Student: The target is a DUF3006 domain-containing protein from Bacillota.

Target sequence: MKDKAVVDRIVDGLHAVLLVGESEEERIVPLARLPEGVREGMWLEVRFDGETLVEAEIDHEETERVKKRIAAKLEALRRRGLKGM

Starting binder: SLEHYREIKETAVSLFGEVKPALLFRSVVKKTIPIFKEAGLTELLPLAKKWQSRFEKALRAAKNGAPFSVREQVRLAYEDLDEFVARKAAEAAQ

A model of the two together, with the target as the first chain:
């Protein structure tokens, strides 16, 4: 069963801290187990066997969707701030 | 005006609701600073600076084994926004 996860941060150059599923459970995985090119803030599809990460794929579409939602809300903040002037 | 500050708070809360990873928190807070400046919301600039400083301090502590949570950083930002609006409401009632 695959879950959504996001790369919260990469530490010591060797491990990634993932927030997994709706509970946002922290899971620490070796960076070597993740696809090449993974960066902090990227969304992943992951599968664990117990505590072991066995599959991981970068979800480029979700990564872009979140970026667009953030950009839209920053623009909304700018517009509403300017309206009060 | 108090209603304007309430609207800004609601918009900021919605924005922070999208923030999950640490890098996104840093980026979003950094971007609020020019927005607040451009809009003349100078009383919110100390809050944005506080969010930056508190976040970076927590992240440094996490490198040394302290617990770290972006969710907690967002919760603290919500508290700061609530307290700011509450202070403005109290000032308006005087």

Tutor: All structures and effects here are computed predictions, with no binding measurements behind them.

Student: The first variant changes binder lysine 20 to tyrosine and valine 70 to aspartate. Lys20, in a loop, forms a salt bridge with target Glu24 and touches Trp43, while Val70 in helix 4 grazes target Asp8. What happens?

Tutor: The modelled interaction gets weaker. Tyr20 meets Glu24 without a salt bridge and loses Trp43, while Asp70 puts negative charge near Asp8. Either could be responsible, and the starting binder remains the parent sequence.

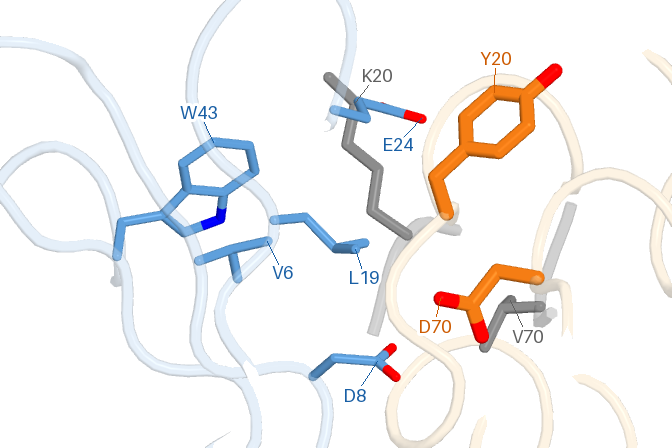
Lysine 20 to tyrosine and valine 70 to aspartate, with old side chains gray, new ones orange and target residues, including Asp8, Glu24 and Trp43, blue. In every panel, a dashed line is a polar contact in that particular model; the text counts only contacts that most of the models share.

Student: What about glutamate 18 to aspartate with leucine 23 to phenylalanine? Glu18 in helix 1 forms salt bridges with target Arg69 and Lys73 and touches Ile70. Leu23 in helix 2 lies against target Glu40.

Tutor: The modelled interaction gets stronger, so this becomes the parent sequence. Asp18 leaves Ile70 but keeps the salt bridges, and Phe23 reaches target Gly41 as well as Glu40. A shorter acid may pair with less loss of flexibility, though neither edit is isolated.

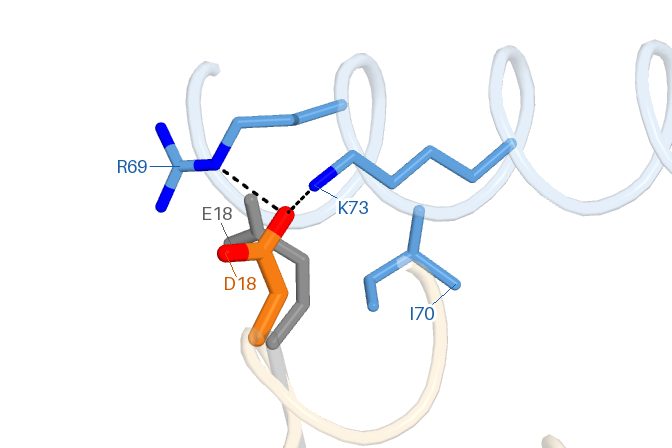
Glutamate 18 to aspartate, with target Arg69, Ile70 and Lys73.

Student: And histidine 4 to glycine? His4 in helix 1 rests against target Gly81 and Gly84.

Tutor: The modelled interaction is about the same, and the edit is dropped. Gly4 only brushes target Met85, which binder Tyr5 and Leu41 now contact, perhaps compensating for the missing ring.

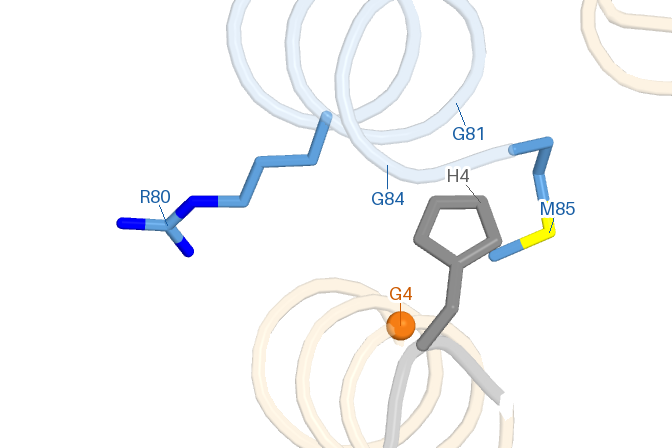
Histidine 4 to glycine, with target Gly81, Gly84 and Met85.

Student: Binder Lys31 in helix 2 touches target Leu74. What does lysine 31 to serine do?

Tutor: It leaves the modelled interaction essentially unchanged. Serine still touches Leu74, suggesting that lysine's length and charge add little. The parent sequence stays.

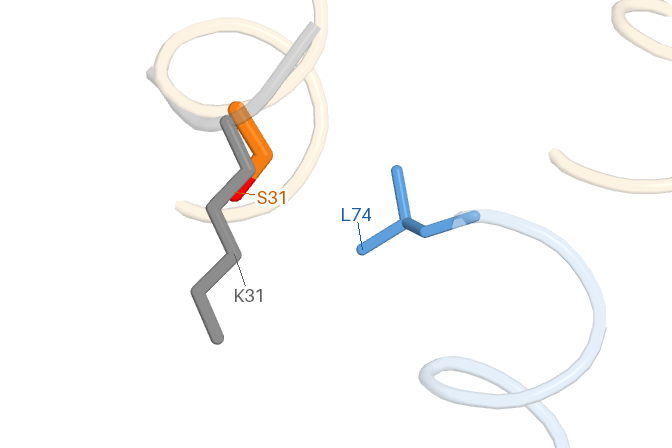
Lysine 31 to serine, beside target Leu74.

Student: Next come histidine 4 to alanine and threonine 32 to isoleucine. His4 meets those target glycines, and Thr32 in helix 2 skims target Leu74 and Leu77.

Tutor: The modelled interaction holds roughly steady, and neither edit is kept. Ala4 hardly reaches Gly84. Ile32 settles against Leu77 while binder Ile8 loses it, so gains and losses may cancel.

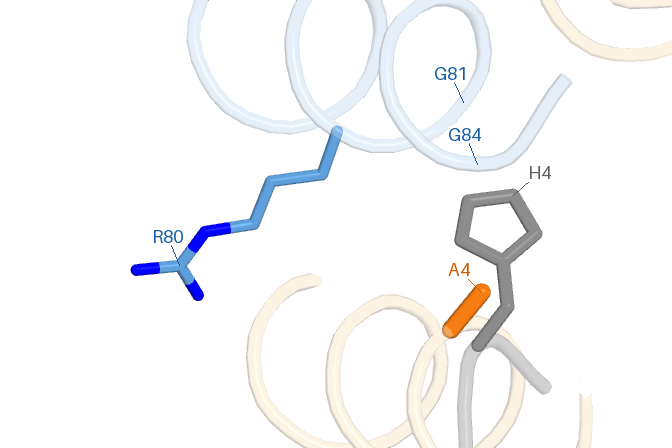
Histidine 4 to alanine, with target Arg80, Gly81 and Gly84.

Student: How about leucine 15 to phenylalanine with alanine 39 to methionine? Leu15 in helix 1 sits among target Ile70, Lys73 and Leu74, and Ala39 in helix 2 against target Gly81 and Leu82.

Tutor: The modelled interaction gets much weaker, and the binder can no longer be placed reliably. The larger side chains may not fit against the target helix, but there are no dependable contacts to show this. Both edits are discarded.

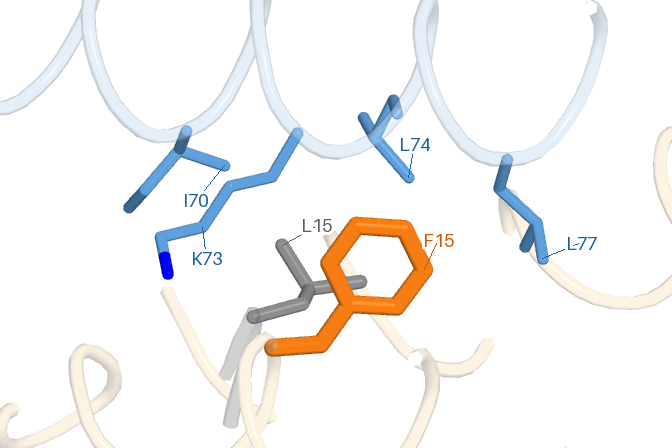
Leucine 15 to phenylalanine, with target Ile70, Lys73, Leu74 and Leu77.

Student: Binder Phe36 in helix 2 contacts target Leu77. What follows from phenylalanine 36 to lysine?

Tutor: A much weaker modelled interaction, with the binder's placement uncertain. A charged side chain probably cannot replace the ring's hydrophobic packing against leucine. Phe36 stays.

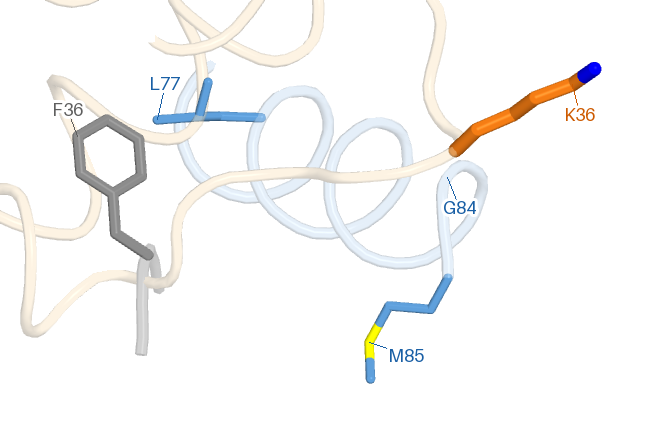
Phenylalanine 36 to lysine, overlaid on the parent sequence's pose, with target Leu77, Gly84 and Met85.

Student: And alanine 22 to lysine? At the start of helix 2, Ala22 hydrogen-bonds through its backbone to target Asp8.

Tutor: Here the modelled interaction gets weaker, so alanine is retained. The backbone bond survives, but Lys22 lies against target Arg9, where the positive charges likely repel.

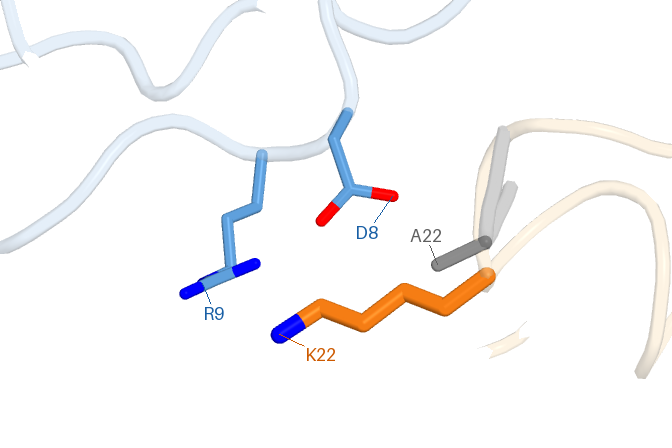
Alanine 22 to lysine, with target Asp8 and Arg9.

Student: What about serine 14 to aspartate with leucine 24 to glutamine? Ser14 in helix 1 hydrogen-bonds to target Lys73, and Leu24 in helix 2 touches target Ile70.

Tutor: Together they make the modelled interaction stronger, and both enter the parent sequence. Asp14 forms a salt bridge with Lys73, while Gln24 still touches Ile70. The added charge pairing is a plausible reason, although the glutamine may contribute too.

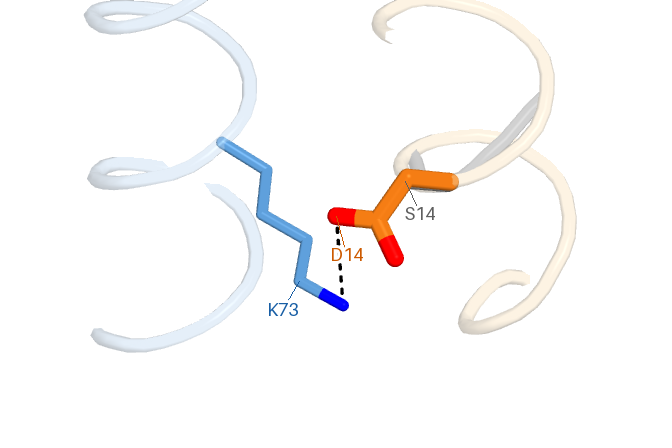
Serine 14 to aspartate, beside target Lys73.

Student: Now threonine 11 to valine with alanine 22 to methionine? Thr11 in helix 1 touches target Ala76 and Leu77 and hydrogen-bonds to Arg80. Ala22 has its backbone bond to target Asp8.

Tutor: The modelled interaction gets far weaker, and the parent sequence stands. Val11 touches the same residues but loses the hydrogen bond. Met22 keeps its backbone bond and also meets target Arg9. The missing hydroxyl, the bulk near Arg9, or both could be responsible.

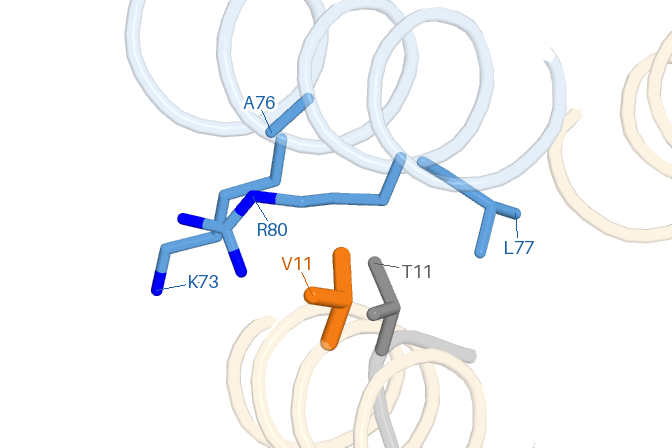
Threonine 11 to valine, with target Ala76, Leu77 and Arg80.

Student: In helix 1, binder Glu7 currently forms a salt bridge with target Lys83, and Ile8 contacts target Leu77 and Arg80. What of glutamate 7 to aspartate with isoleucine 8 to leucine?

Tutor: There is little change in the modelled interaction, and neither is adopted. Asp7 pairs with Arg80 instead, perhaps offsetting Leu8's loss of Leu77 and binder Thr11's lost hydrogen bond.

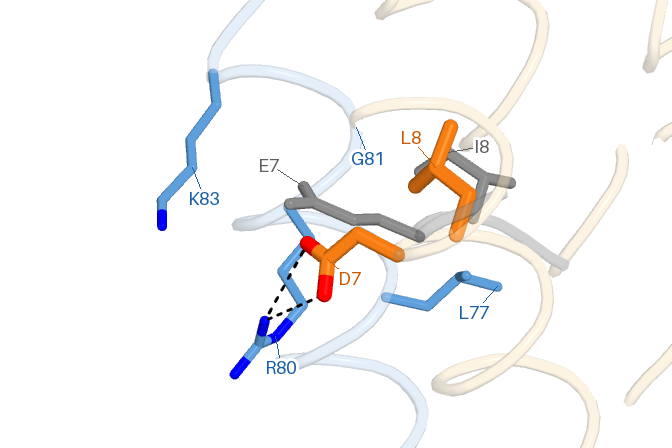
Glutamate 7 to aspartate and isoleucine 8 to leucine, with target Leu77, Arg80 and Lys83.

Student: And aspartate 14 to glutamate with proline 21 to glutamate? Asp14 pairs with target Lys73, while Pro21 in the loop rests on target Val6.

Tutor: The modelled interaction comes out about level, so the parent sequence stays. Glu14 scarcely reaches Lys73, Glu21 keeps Val6 but sits by the like-charged target Asp8, and binder Lys20 loses its salt bridge. These contacts look unfavorable and don't explain the result.

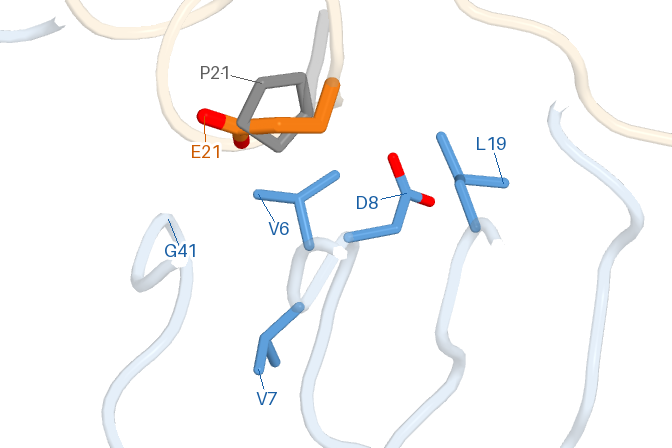
Proline 21 to glutamate, with target Val6, Asp8 and Gly41.

Student: Binder Phe23 lies against target Glu40 and Gly41. How does phenylalanine 23 to isoleucine fare?

Tutor: The modelled interaction gets stronger, and Ile23 joins the parent sequence. It keeps Glu40, while binder Pro21 now contacts Gly41. The smaller, branched side chain may let the neighboring loop sit closer.

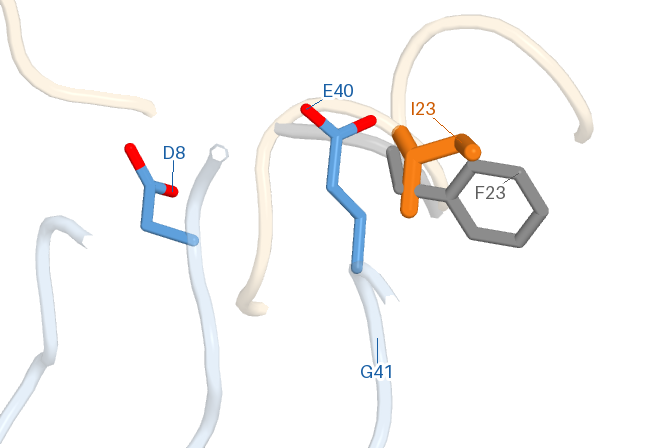
Phenylalanine 23 to isoleucine, with target Asp8, Glu40 and Gly41.

Student: What about threonine 11 to glutamate with valine 70 to leucine? Thr11 still touches target Ala76 and Leu77 and bonds to Arg80, and Val70 grazes target Asp8.

Tutor: This variant's modelled interaction is much weaker, and it is set aside. Glu11 gains a salt bridge with Arg80 but loses Ala76, and binder Phe36 loses Leu77. Leu70 remains marginal. A long acid may disturb the helix packing, though the edits cannot be separated.

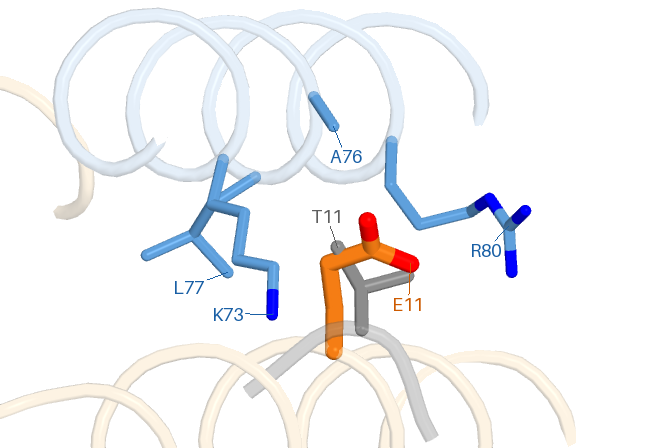
Threonine 11 to glutamate, with target Ala76, Leu77 and Arg80.

Student: Binder Arg71 in helix 4 forms a salt bridge with target Glu24. What does arginine 71 to glutamate do?

Tutor: It makes the modelled interaction weaker. Glu71 faces Glu24 with the same charge, probably turning attraction into repulsion. Arg71 is retained.

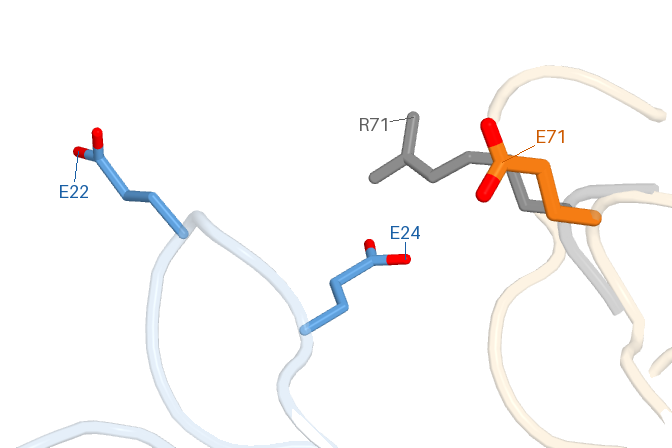
Arginine 71 to glutamate, with target Glu22 and Glu24.

Student: And proline 21 to methionine? Pro21 now touches target Val6, Asp8 and Gly41.

Tutor: The modelled interaction gets far weaker, so proline stays. Met21 loses Asp8, binder Leu15 loses target Ile70, and binder Lys20 loses its salt bridge. Methionine may shift how the binder sits, but the contacts don't settle why the earlier variant carrying Glu21 is tolerated.

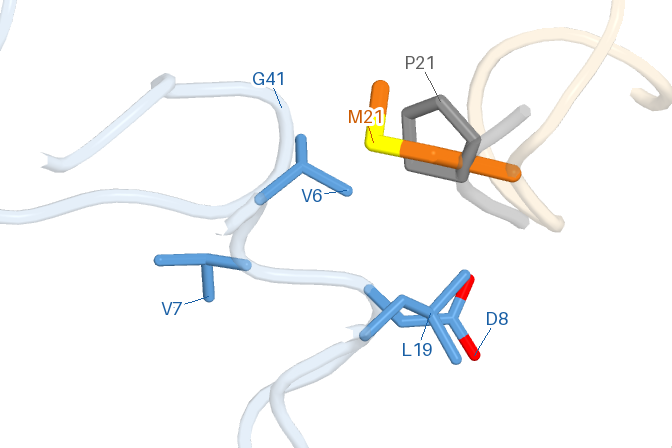
Proline 21 to methionine, with target Val6, Asp8 and Gly41.

Student: Which design comes out best overall?

Tutor: The one combining serine 14 to aspartate, glutamate 18 to aspartate, leucine 23 to isoleucine (by way of phenylalanine) and leucine 24 to glutamine. Its modelled interaction is much stronger than the starting binder's, and its interface is confidently predicted.

Final binder: SLEHYREIKETAVDLFGDVKPAIQFRSVVKKTIPIFKEAGLTELLPLAKKWQSRFEKALRAAKNGAPFSVREQVRLAYEDLDEFVARKAAEAAQ

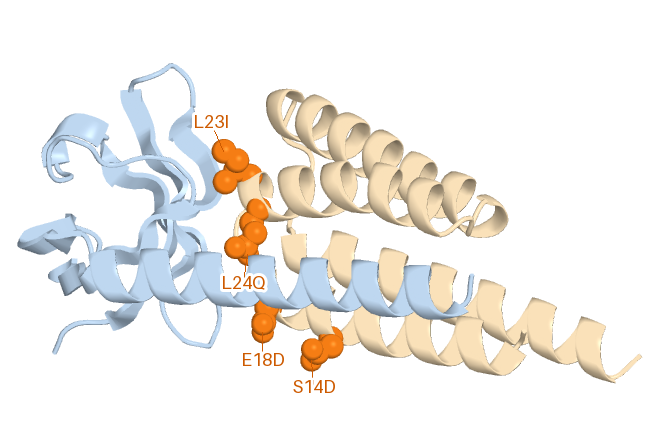
The final complex, with the target pale blue, the binder pale orange and side chains that differ from the start as orange spheres.

Student: So what does this target want from a binder?

Tutor: Along the target helix, the predictions favor hydrophobic binder residues Ile8, Leu15, Ile35 and Phe36 over the strip formed by target Ile70, Leu74 and Leu77. Beside it they favor short acids, with binder Asp14 pairing with target Lys73, and Asp18 with target Arg69 and Lys73. Compact Thr11 suits the space by target Ala76 and Arg80.

At the target's strands and loops, they favor binder Pro21, a small Ala22 whose backbone bonds to target Asp8, isoleucine over phenylalanine at 23, and positive Lys20 and Arg71 facing target Glu24.

They disfavor lysine at binder positions 22 and 36, glutamate at 71 and methionine at 21. Replacing Thr11 or enlarging Leu15 and Ala39 also looks risky, though that evidence comes only from paired edits.